Reading an Interface: A Minibinder on the Target's Helices

The target is a zinc finger DksA/TraR C4-type domain-containing protein from Aquabacterium sp., and the sequence shown may be one domain of it. The binder is a minibinder of 69 residues. Structures and binding effects alike are computed, taken from how a structure prediction model rates the interface, and nothing here is measured.

Target sequence: MTQLKQPAVAPPMVRGVKKPDGRRPMSIRNDTTQAGMQAARQALLNQRADLALEILSLRERLSQAAQGMPEATSGGSASAALGAEEDDCVSRLQHAQAELEAVLAALQRQDDGCWGECTLCGEAIAAARLQAMPSAALCLACQQDIERRGQRPA

Starting design: SNEEEIEEMIEMIEKILQEVPDPDEAKEKLAEELKSSKNNFSIIRRLLKQYKDPEEFIEGLPFLIKVLQ

Predicted complex (target, then binder):
Amino acid sequence: MTQLKQPAVAPPMVRGVKKPDGRRPMSIRNDTTQAGMQAARQALLNQRADLALEILSLRERLSQAAQGMPEATSGGSASAALGAEEDDCVSRLQHAQAELEAVLAALQRQDDGCWGECTLCGEAIAAARLQAMPSAALCLACQQDIERRGQRPA
Amino acid sequence: SNEEEIEEMIEMIEKILQEVPDPDEAKEKLAEELKSSKNNFSIIRRLLKQYKDPEEFIEGLPFLIKVLQ
Repeated sequence: MTQLKQPAVAPPMVRGVKKPDGRRPMSIRNDTTQAGMQAARQALLNQRADLALEILSLRERLSQAAQGMPEATSGGSASAALGAEEDDCVSRLQHAQAELEAVLAALQRQDDGCWGECTLCGEAIAAARLQAMPSAALCLACQQDIERRGQRPA
Repeated sequence: SNEEEIEEMIEMIEKILQEVPDPDEAKEKLAEELKSSKNNFSIIRRLLKQYKDPEEFIEGLPFLIKVLQ
């Protein structure tokens, strides 16, 4: 298990994979309207700002936590509590950074004219999904497929 | 719109970073620009409230600029 590269199961890149040329700036029968695209862009811009500031805040907290514990008296439970707080900040930072990357990629897809298309299969992403998560890059089916293969943490 | 306000904010920040090398002066100049601006640069106001140390404030600006571009 150890030296395995990525998933042992290669994604079935068989036929059915179509090259999305981006010739479809908008789905023909998709509920995505111009007003919906504009609302999604505004939400993405707001999320970008909020996430950037959150990341800076988490970086600051991590820096201060590391400095606040330089010392000799690592009493058992107090030291354990500080380590848990740092682990929580690292986890939150990783999550915020991943969210920011998704937001930036979604903004780029809007600029490229392919927002709303699943980046794996090319099918339209449901309008309700895009309304709830403007940064979504995968249709629900592809998202579920990756989660099933990628294993879940117990 | 928001994009025009963000571009204006980025230009203001870049100018201050180039012209004002001292972090205390740079932070004060940014705070002054926010008071006189009709545009509400809420992101920078939040950063000002978050970082009271001028060096930490200035250190966060390049990341913010990169993200907003």

The starting design folds as a small bundle of four helices. The model cannot settle on where it sits against the target, so its contacts cannot be read reliably. Each candidate below alters the best design so far. Try to answer each question before reading on.

The first candidate carries R46Y and Y51F. Binder residue 46 is in helix 3 and residue 51 in the loop after it, and neither has a dependable contact yet. One change swaps a positive charge for an aromatic ring, and the other removes a hydroxyl. Does the R46Y, Y51F variant still hold onto the target as well as before?

Prediction: No, it is expected to hold on less well, so the starting design remains the best design so far. Both new residues also lack a dependable placement. The contacts don't explain the drop, and the two changes cannot be separated.

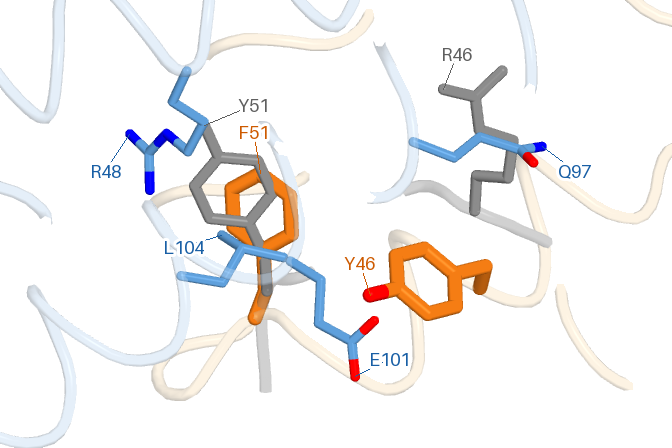
Close-up of R46Y and Y51F, with the old binder laid onto the new pose: old side chains gray, new ones orange, and target residues R48, Q97, E101 and L104 blue. In every panel, a dashed line is a polar contact in that particular model; the discussion ignores those that don't recur across predictions.

The next candidate combines I43M, R46S and L47K, all in helix 3 of the binder. The model gives none of the three original residues a firm position on the target. Is it true, as my colleague thinks, that this variant binds the target more poorly than the best design so far?

Prediction: Yes, your colleague is probably right; binding is modelled as weaker, and the change set is dropped. No reliable contacts appear. L47K puts a charge where a greasy side chain was and R46S takes one away, but which of the three matters is unknown.

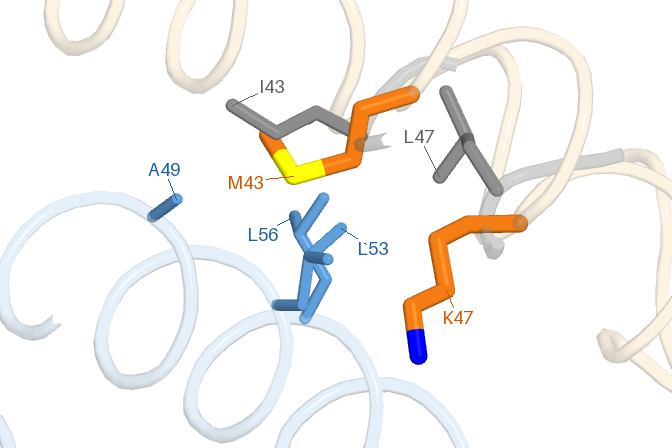
Close-up of I43M and L47K, with target residues A49, L53 and L56.

Now helix 4 of the binder changes, with E56R and L64N. The first reverses a charge, and the second trades a greasy side chain for a polar one. Neither old residue has a trustworthy contact. Would E56R with L64N hurt how this binder sticks to the target?

Prediction: Yes, it's predicted to hurt, and the starting design is kept. The new residues are no better placed, so the contacts give no reason, and the result belongs to the pair.

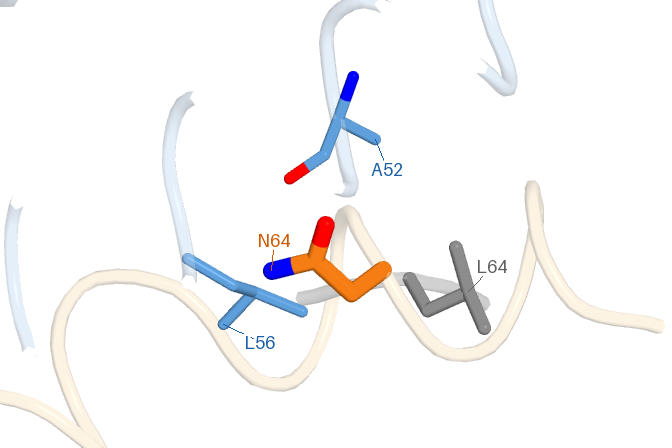
Close-up of L64N, with target residues A52 and L56.

This candidate makes one change, R46N, in helix 3. Arginine is long and positively charged, while asparagine is shorter and neutral. The old residue's contacts remain unreadable. Does R46N reduce the binder's affinity for the target?

Prediction: Yes, affinity is predicted to decrease, and the change is not carried forward. N46 has no firm placement either. Since nothing else differs, the loss comes from this swap, perhaps because the positive charge is missed.

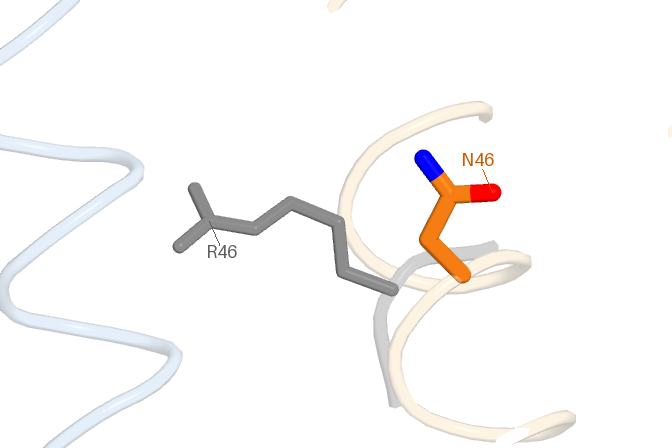
Close-up of R46N, with the old binder laid onto the new pose and no target residue close enough to be drawn.

F63V, also a lone change, replaces an aromatic ring in helix 4 with a smaller greasy side chain. The model is not sure what F63 touches. We would like to know whether the F63V variant should be considered a downgrade from the best design so far.

Prediction: Yes, a downgrade in the model's view, so F63 stays. V63 gains no dependable contact. A likely reason is that valine is smaller and has no ring, though the contacts cannot confirm it.

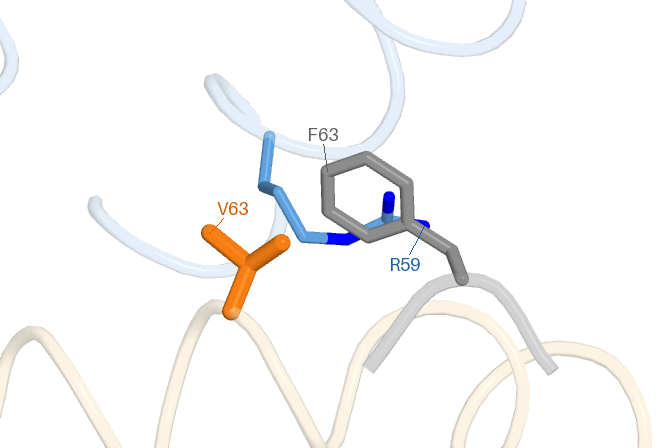
Close-up of F63V, with the old binder laid onto the new pose and target residue R59.

N2S swaps one small polar residue for a smaller one near the start of the binder's helix 1. N2 has no reliable contact beforehand. If N2S went into the binder, would the complex with the target be more or less stable?

Prediction: More stable, by the model's estimate, and N2S is carried forward into the new best design so far. S2 now lightly grazes target residue L45. So slight a touch hardly explains the gain, but contacts elsewhere in the binder can now be read.

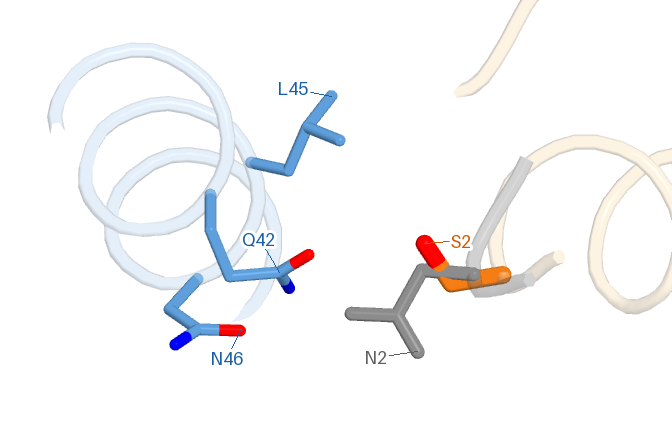
Close-up of N2S, with target residues Q42, L45 and N46.

With contacts now readable, the next candidate carries K29E, L30V and Y51S. K29 and L30, in helix 2, have no lasting contact with the target. Y51, in the loop, uses its side chain to hydrogen-bond to the backbone of target L56, and it lies against L56 and E60. Does this variant still hold onto the target as well as before?

Prediction: No, it is expected to hold on less well, and the N2S design stays in place. None of the three new residues is placed with confidence. Serine is probably too small to replace the tyrosine's contacts, although the three changes arrive together.

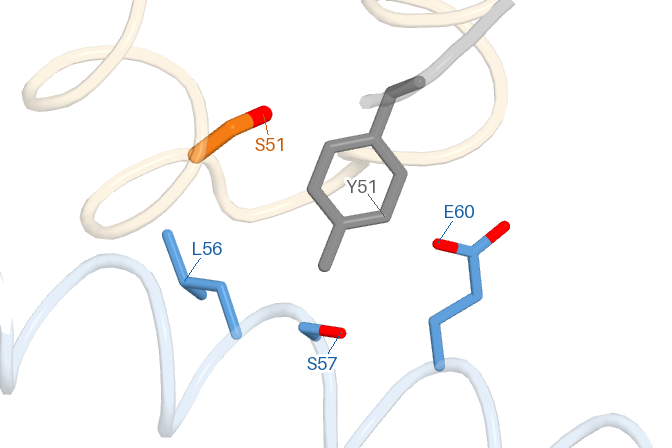
Close-up of Y51S, with the variant laid onto the earlier design's pose and target residues L56, S57 and E60.

I43V and V67F come next. In helix 3, I43 rests against target A49. In helix 4, V67 sits against target R48, A52 and L100. One change trims a greasy side chain and the other enlarges one. Is it true, as my colleague thinks, that this variant binds more poorly than the best design so far?

Prediction: Yes, your colleague looks right, and by a wide margin; binding is modelled as far weaker, so neither change is kept. Both new residues lose their clear placement. Phenylalanine may be too bulky for the spot valine fills, but I43V could share the blame.

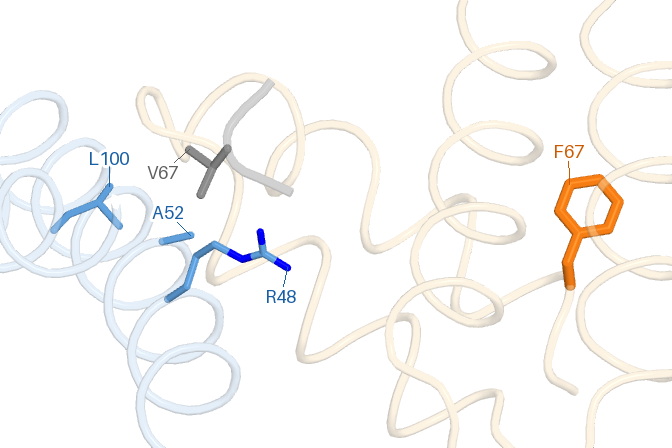
Close-up of V67F, with the variant laid onto the earlier design's pose and target residues R48, A52 and L100.

Another candidate joins I6R, E56Q and F63I. In helix 1, I6 makes only a light touch on target R48. In helix 4, E56 sits near target E60, which has the same negative charge, while F63 presses against target A52, I55, L56 and R59. Would this set hurt how the binder sticks to the target?

Prediction: Yes, it's predicted to hurt, and the best design so far is unchanged. No new contact can be trusted. Isoleucine is greasy but lacks the aromatic ring, which may matter at 63, yet the trio doesn't isolate that change.

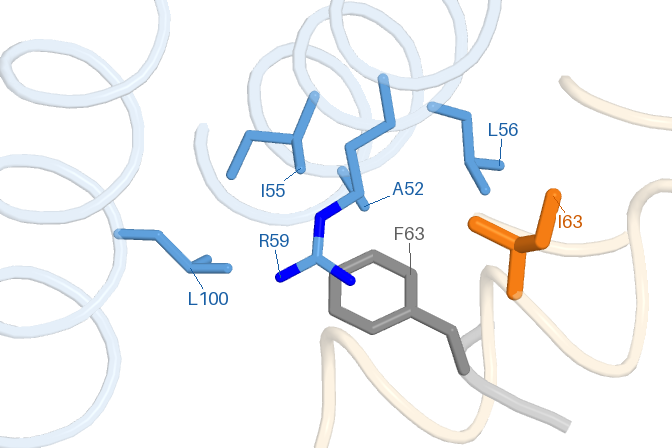
Close-up of F63I, with target residues A52, I55, L56, R59 and L100.

K35P and Q50I are tried together. K35, in helix 2, has no lasting target contact. Q50, in helix 3, reaches the backbone of target L53 with a side-chain hydrogen bond. Does this pair reduce the binder's affinity for the target?

Prediction: No, affinity is predicted to increase, and by a large step, so both changes are carried forward. I50 now packs against target L53, L56, S57 and E60. Binder L68 gains a backbone hydrogen bond to R48 and a contact with A49, while F63 lets go of R59. A greasy side chain probably suits the leucines beside position 50. P35 still touches nothing steadily, and its share is unknown.

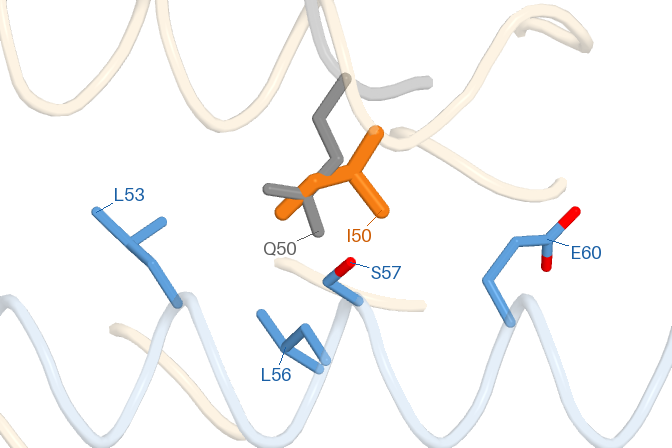
Close-up of Q50I, with target residues L53, L56, S57 and E60.

Two helix 4 positions change in F63L, V67S. F63 covers target A52, I55 and L56, and V67 covers R48, A52 and L100. Leucine keeps the greasy character but not the ring; serine is small and polar. Should this variant be considered a downgrade from the best design so far?

Prediction: Yes, a large downgrade as modelled, and the pair is set aside. Neither new residue has a dependable placement. The likely reason is lost greasy and aromatic contact, though the two effects cannot be split.

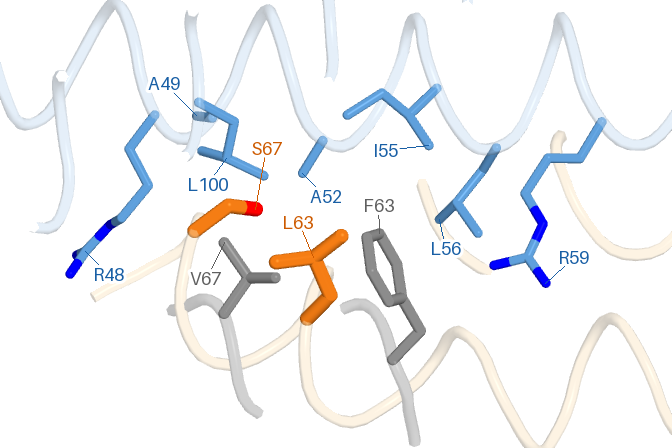
Close-up of F63L and V67S, with target residues R48, A49, A52, I55, L56, R59 and L100.

This candidate holds E3Q, I50R and F63L. In helix 1, E3 forms a salt bridge with target R41 and also touches L45. I50 lies against target L53, L56, S57 and E60, and F63 against A52, I55 and L56. If these changes went into the binder, would the complex be more or less stable?

Prediction: Less stable, by a large predicted margin, and the design with I50 and F63 is kept. The new contacts are all uncertain. Arginine's charge is probably a poor match for the leucines near position 50, but the other two changes may contribute.

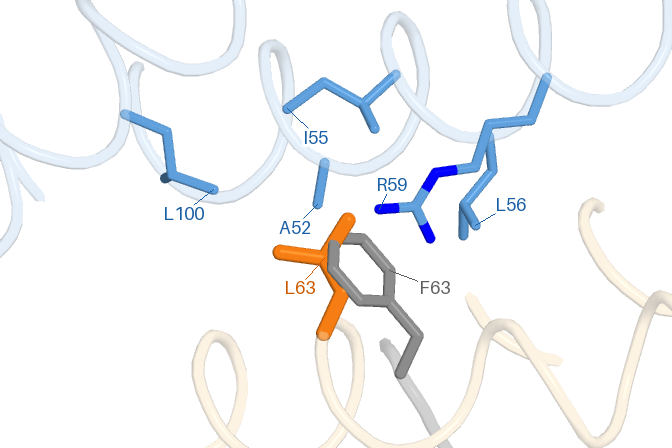
Close-up of F63L, with target residues A52, I55, L56, R59 and L100.

E3V, L47A and L68S touch three helices' worth of interface less than they might seem, since two sit in helices 3 and 4 and one in helix 1. E3 pairs with target R41 and touches L45, L47 rests on L53, and L68 makes a backbone hydrogen bond to R48 while covering A49. Does this variant hold onto the target as well as before?

Prediction: No, it is expected to hold on far less well, and nothing is carried forward. The binder shifts. V3 has no steady contact, A47 only grazes L53, and S68 only grazes R48. I50 loses L56, S57 and E60. Y51 gains contact with L56 and side-chain hydrogen bonds to the backbones of L56 and S57, yet the prediction still falls. Smaller side chains at 47 and 68 probably cover less of the target, though E3V is also in play.

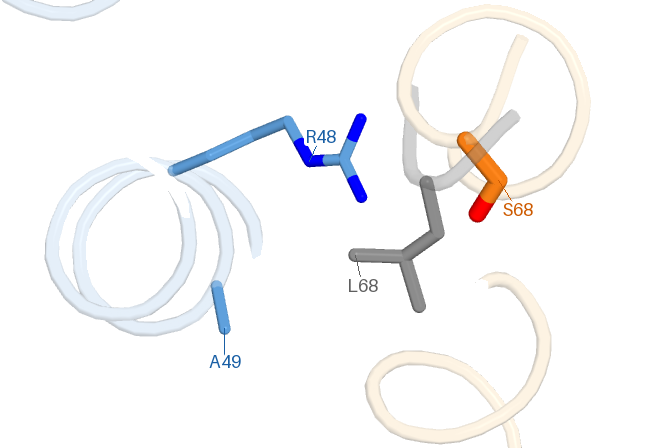
Close-up of L68S, with target residues R48 and A49.

F41P, E56K and F57L form the next set. F41, in helix 3, and F57, in helix 4, have no lasting target contact. E56, in helix 4, sits near target E60 with the same charge. Is it true, as my colleague thinks, that this variant binds more poorly than the best design so far?

Prediction: No, it is predicted to bind more strongly, and all three changes are carried forward. K56 now forms a salt bridge with E60, and binder L64 gains contact with L53. E3 gives up its salt bridge with R41 and its contact with L45. Replacing like charges with opposite ones is a plausible reason, but the set doesn't isolate E56K. P41 and L57 still lack steady contacts.

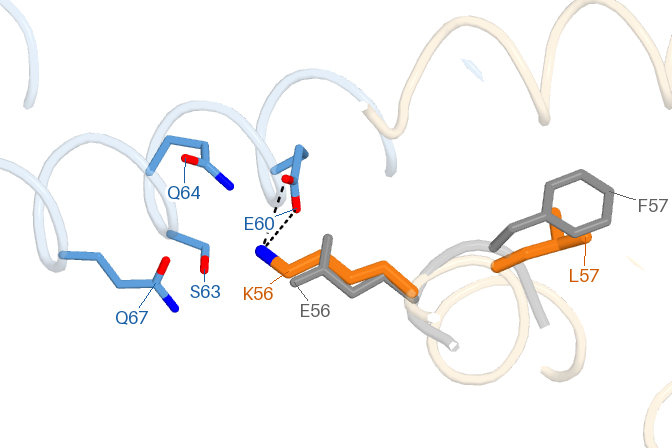
Close-up of E56K and F57L, with target residues E60, S63, Q64 and Q67.

L17F puts a bulkier aromatic residue in the binder's helix 1, at a position with no steady target contact. It is the only change. Would L17F hurt how this binder sticks to the target?

Prediction: Yes, it's predicted to hurt badly, so L17 stays. F17 has no steady target contact either, and the contacts don't explain the result. The larger ring may disturb the binder itself, but that is only an inference.

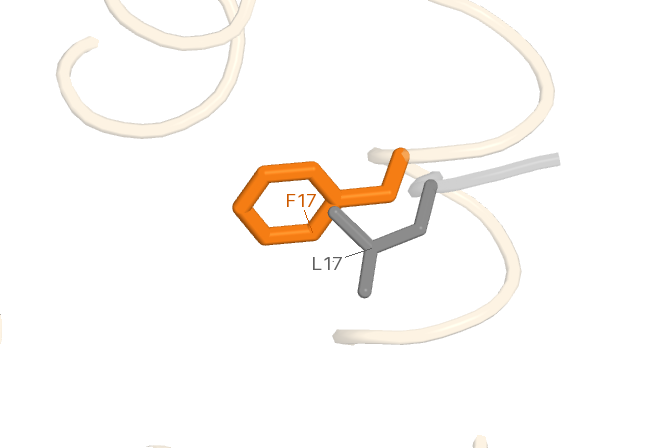
Close-up of L17F, with no target residue close enough to be drawn.

E19Q, in helix 1, removes a negative charge, and N39V, in a loop, replaces a polar side chain with a greasy one. Neither original residue keeps a contact with the target. Does this pair reduce the binder's affinity for the target?

Prediction: No, affinity is predicted to stay about steady. With no gain, the pair is not carried forward. Q19 and V39 also lack steady contacts, which fits the small effect.

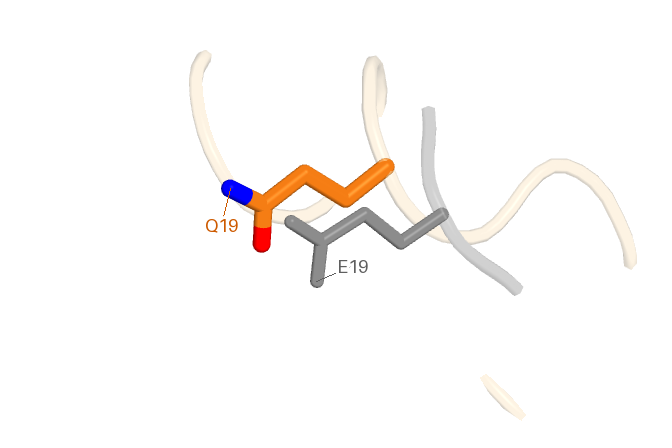
Close-up of E19Q, with no target residue close enough to be drawn.

I50S, F63E and V67W alter three contact positions at once. I50 lies against target L53, L56, S57 and E60; F63 against A52, I55 and L56; V67 against R48, A52 and L100. Is this variant a downgrade from the best design so far?

Prediction: Yes, a large downgrade as modelled, and the current design is retained. None of the replacements is placed clearly. Polar serine and charged glutamate probably suit this greasy surface poorly, though bulky W67 cannot be excluded as a cause.

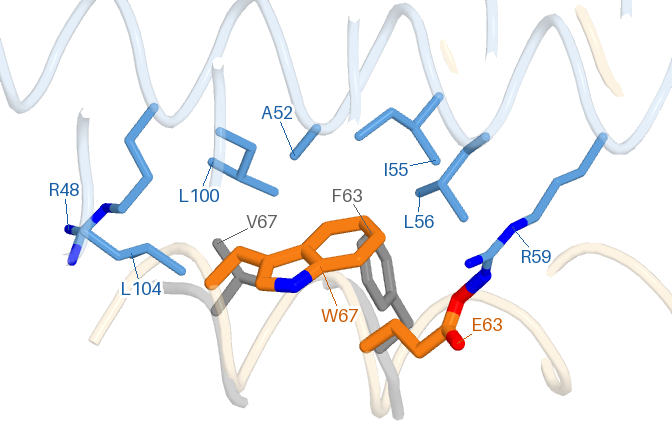
Close-up of V67W and F63E, with target residues R48, A52, I55, L56, R59, L100 and L104.

Y51S now appears by itself. In the current pose, the loop residue Y51 rests against target E60. If Y51S went into the binder, would the complex with the target be more or less stable?

Prediction: Far less stable, according to the model, and Y51 is kept. S51 has no dependable placement. With no other change present, the loss belongs to this swap, probably because serine is much smaller and has no aromatic ring.

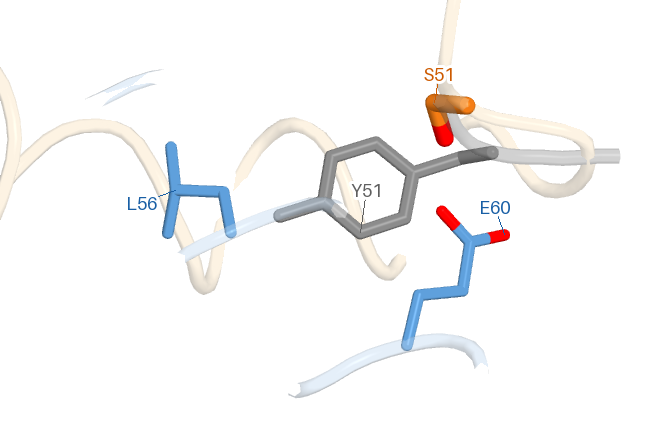
Close-up of Y51S, with target residues L56 and E60.

The overall best is therefore the design that gained F41P, E56K and F57L on top of N2S, K35P and Q50I. It is predicted to bind far better than the starting design, and the model is now confident of its interface. Whether it really binds is unknown.

Best design overall: SSEEEIEEMIEMIEKILQEVPDPDEAKEKLAEELPSSKNNPSIIRRLLKIYKDPEKLIEGLPFLIKVLQ

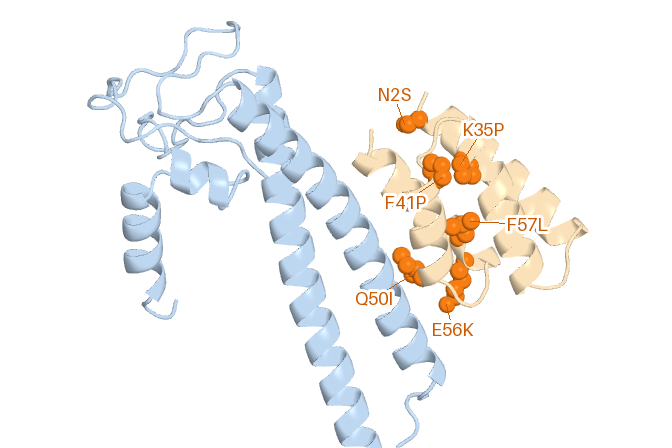
The whole final complex, with the target pale blue, the binder pale orange, and the side chains that differ from the start shown as orange spheres.

What does this target want from a binder? The predictions favor a mostly greasy face from helices 3 and 4, set against target A49, A52, L53, I55, L56 and L100, with a few well-matched charges around it.

Position 63 favors phenylalanine. Valine alone is predicted to be worse, and isoleucine, leucine and glutamate appear only in weaker sets. Position 50 favors isoleucine, which covers L53 and L56; glutamine gives way to it in a much better pair, while arginine and serine occur in far worse sets. Valine at 67 seems well sized, since phenylalanine, tryptophan and serine all appear in far worse candidates, though never alone. I43, L47, L64 and L68 add greasy contacts, and the sets that alter them are all predicted to be weaker, without isolating any one position.

Position 46 favors arginine, which in the final design forms a salt bridge with target D50 and rests on L53; asparagine alone is predicted to be worse. Position 51 favors tyrosine, since serine alone is far worse. At 56, lysine can pair with target E60, but its benefit is not isolated, and a set with arginine there did worse.

The predictions advise against putting polar or charged side chains into the greasy center, or shrinking the residues that cover it. They also advise caution away from the interface: L17F touches nothing on the target, yet is predicted to be costly.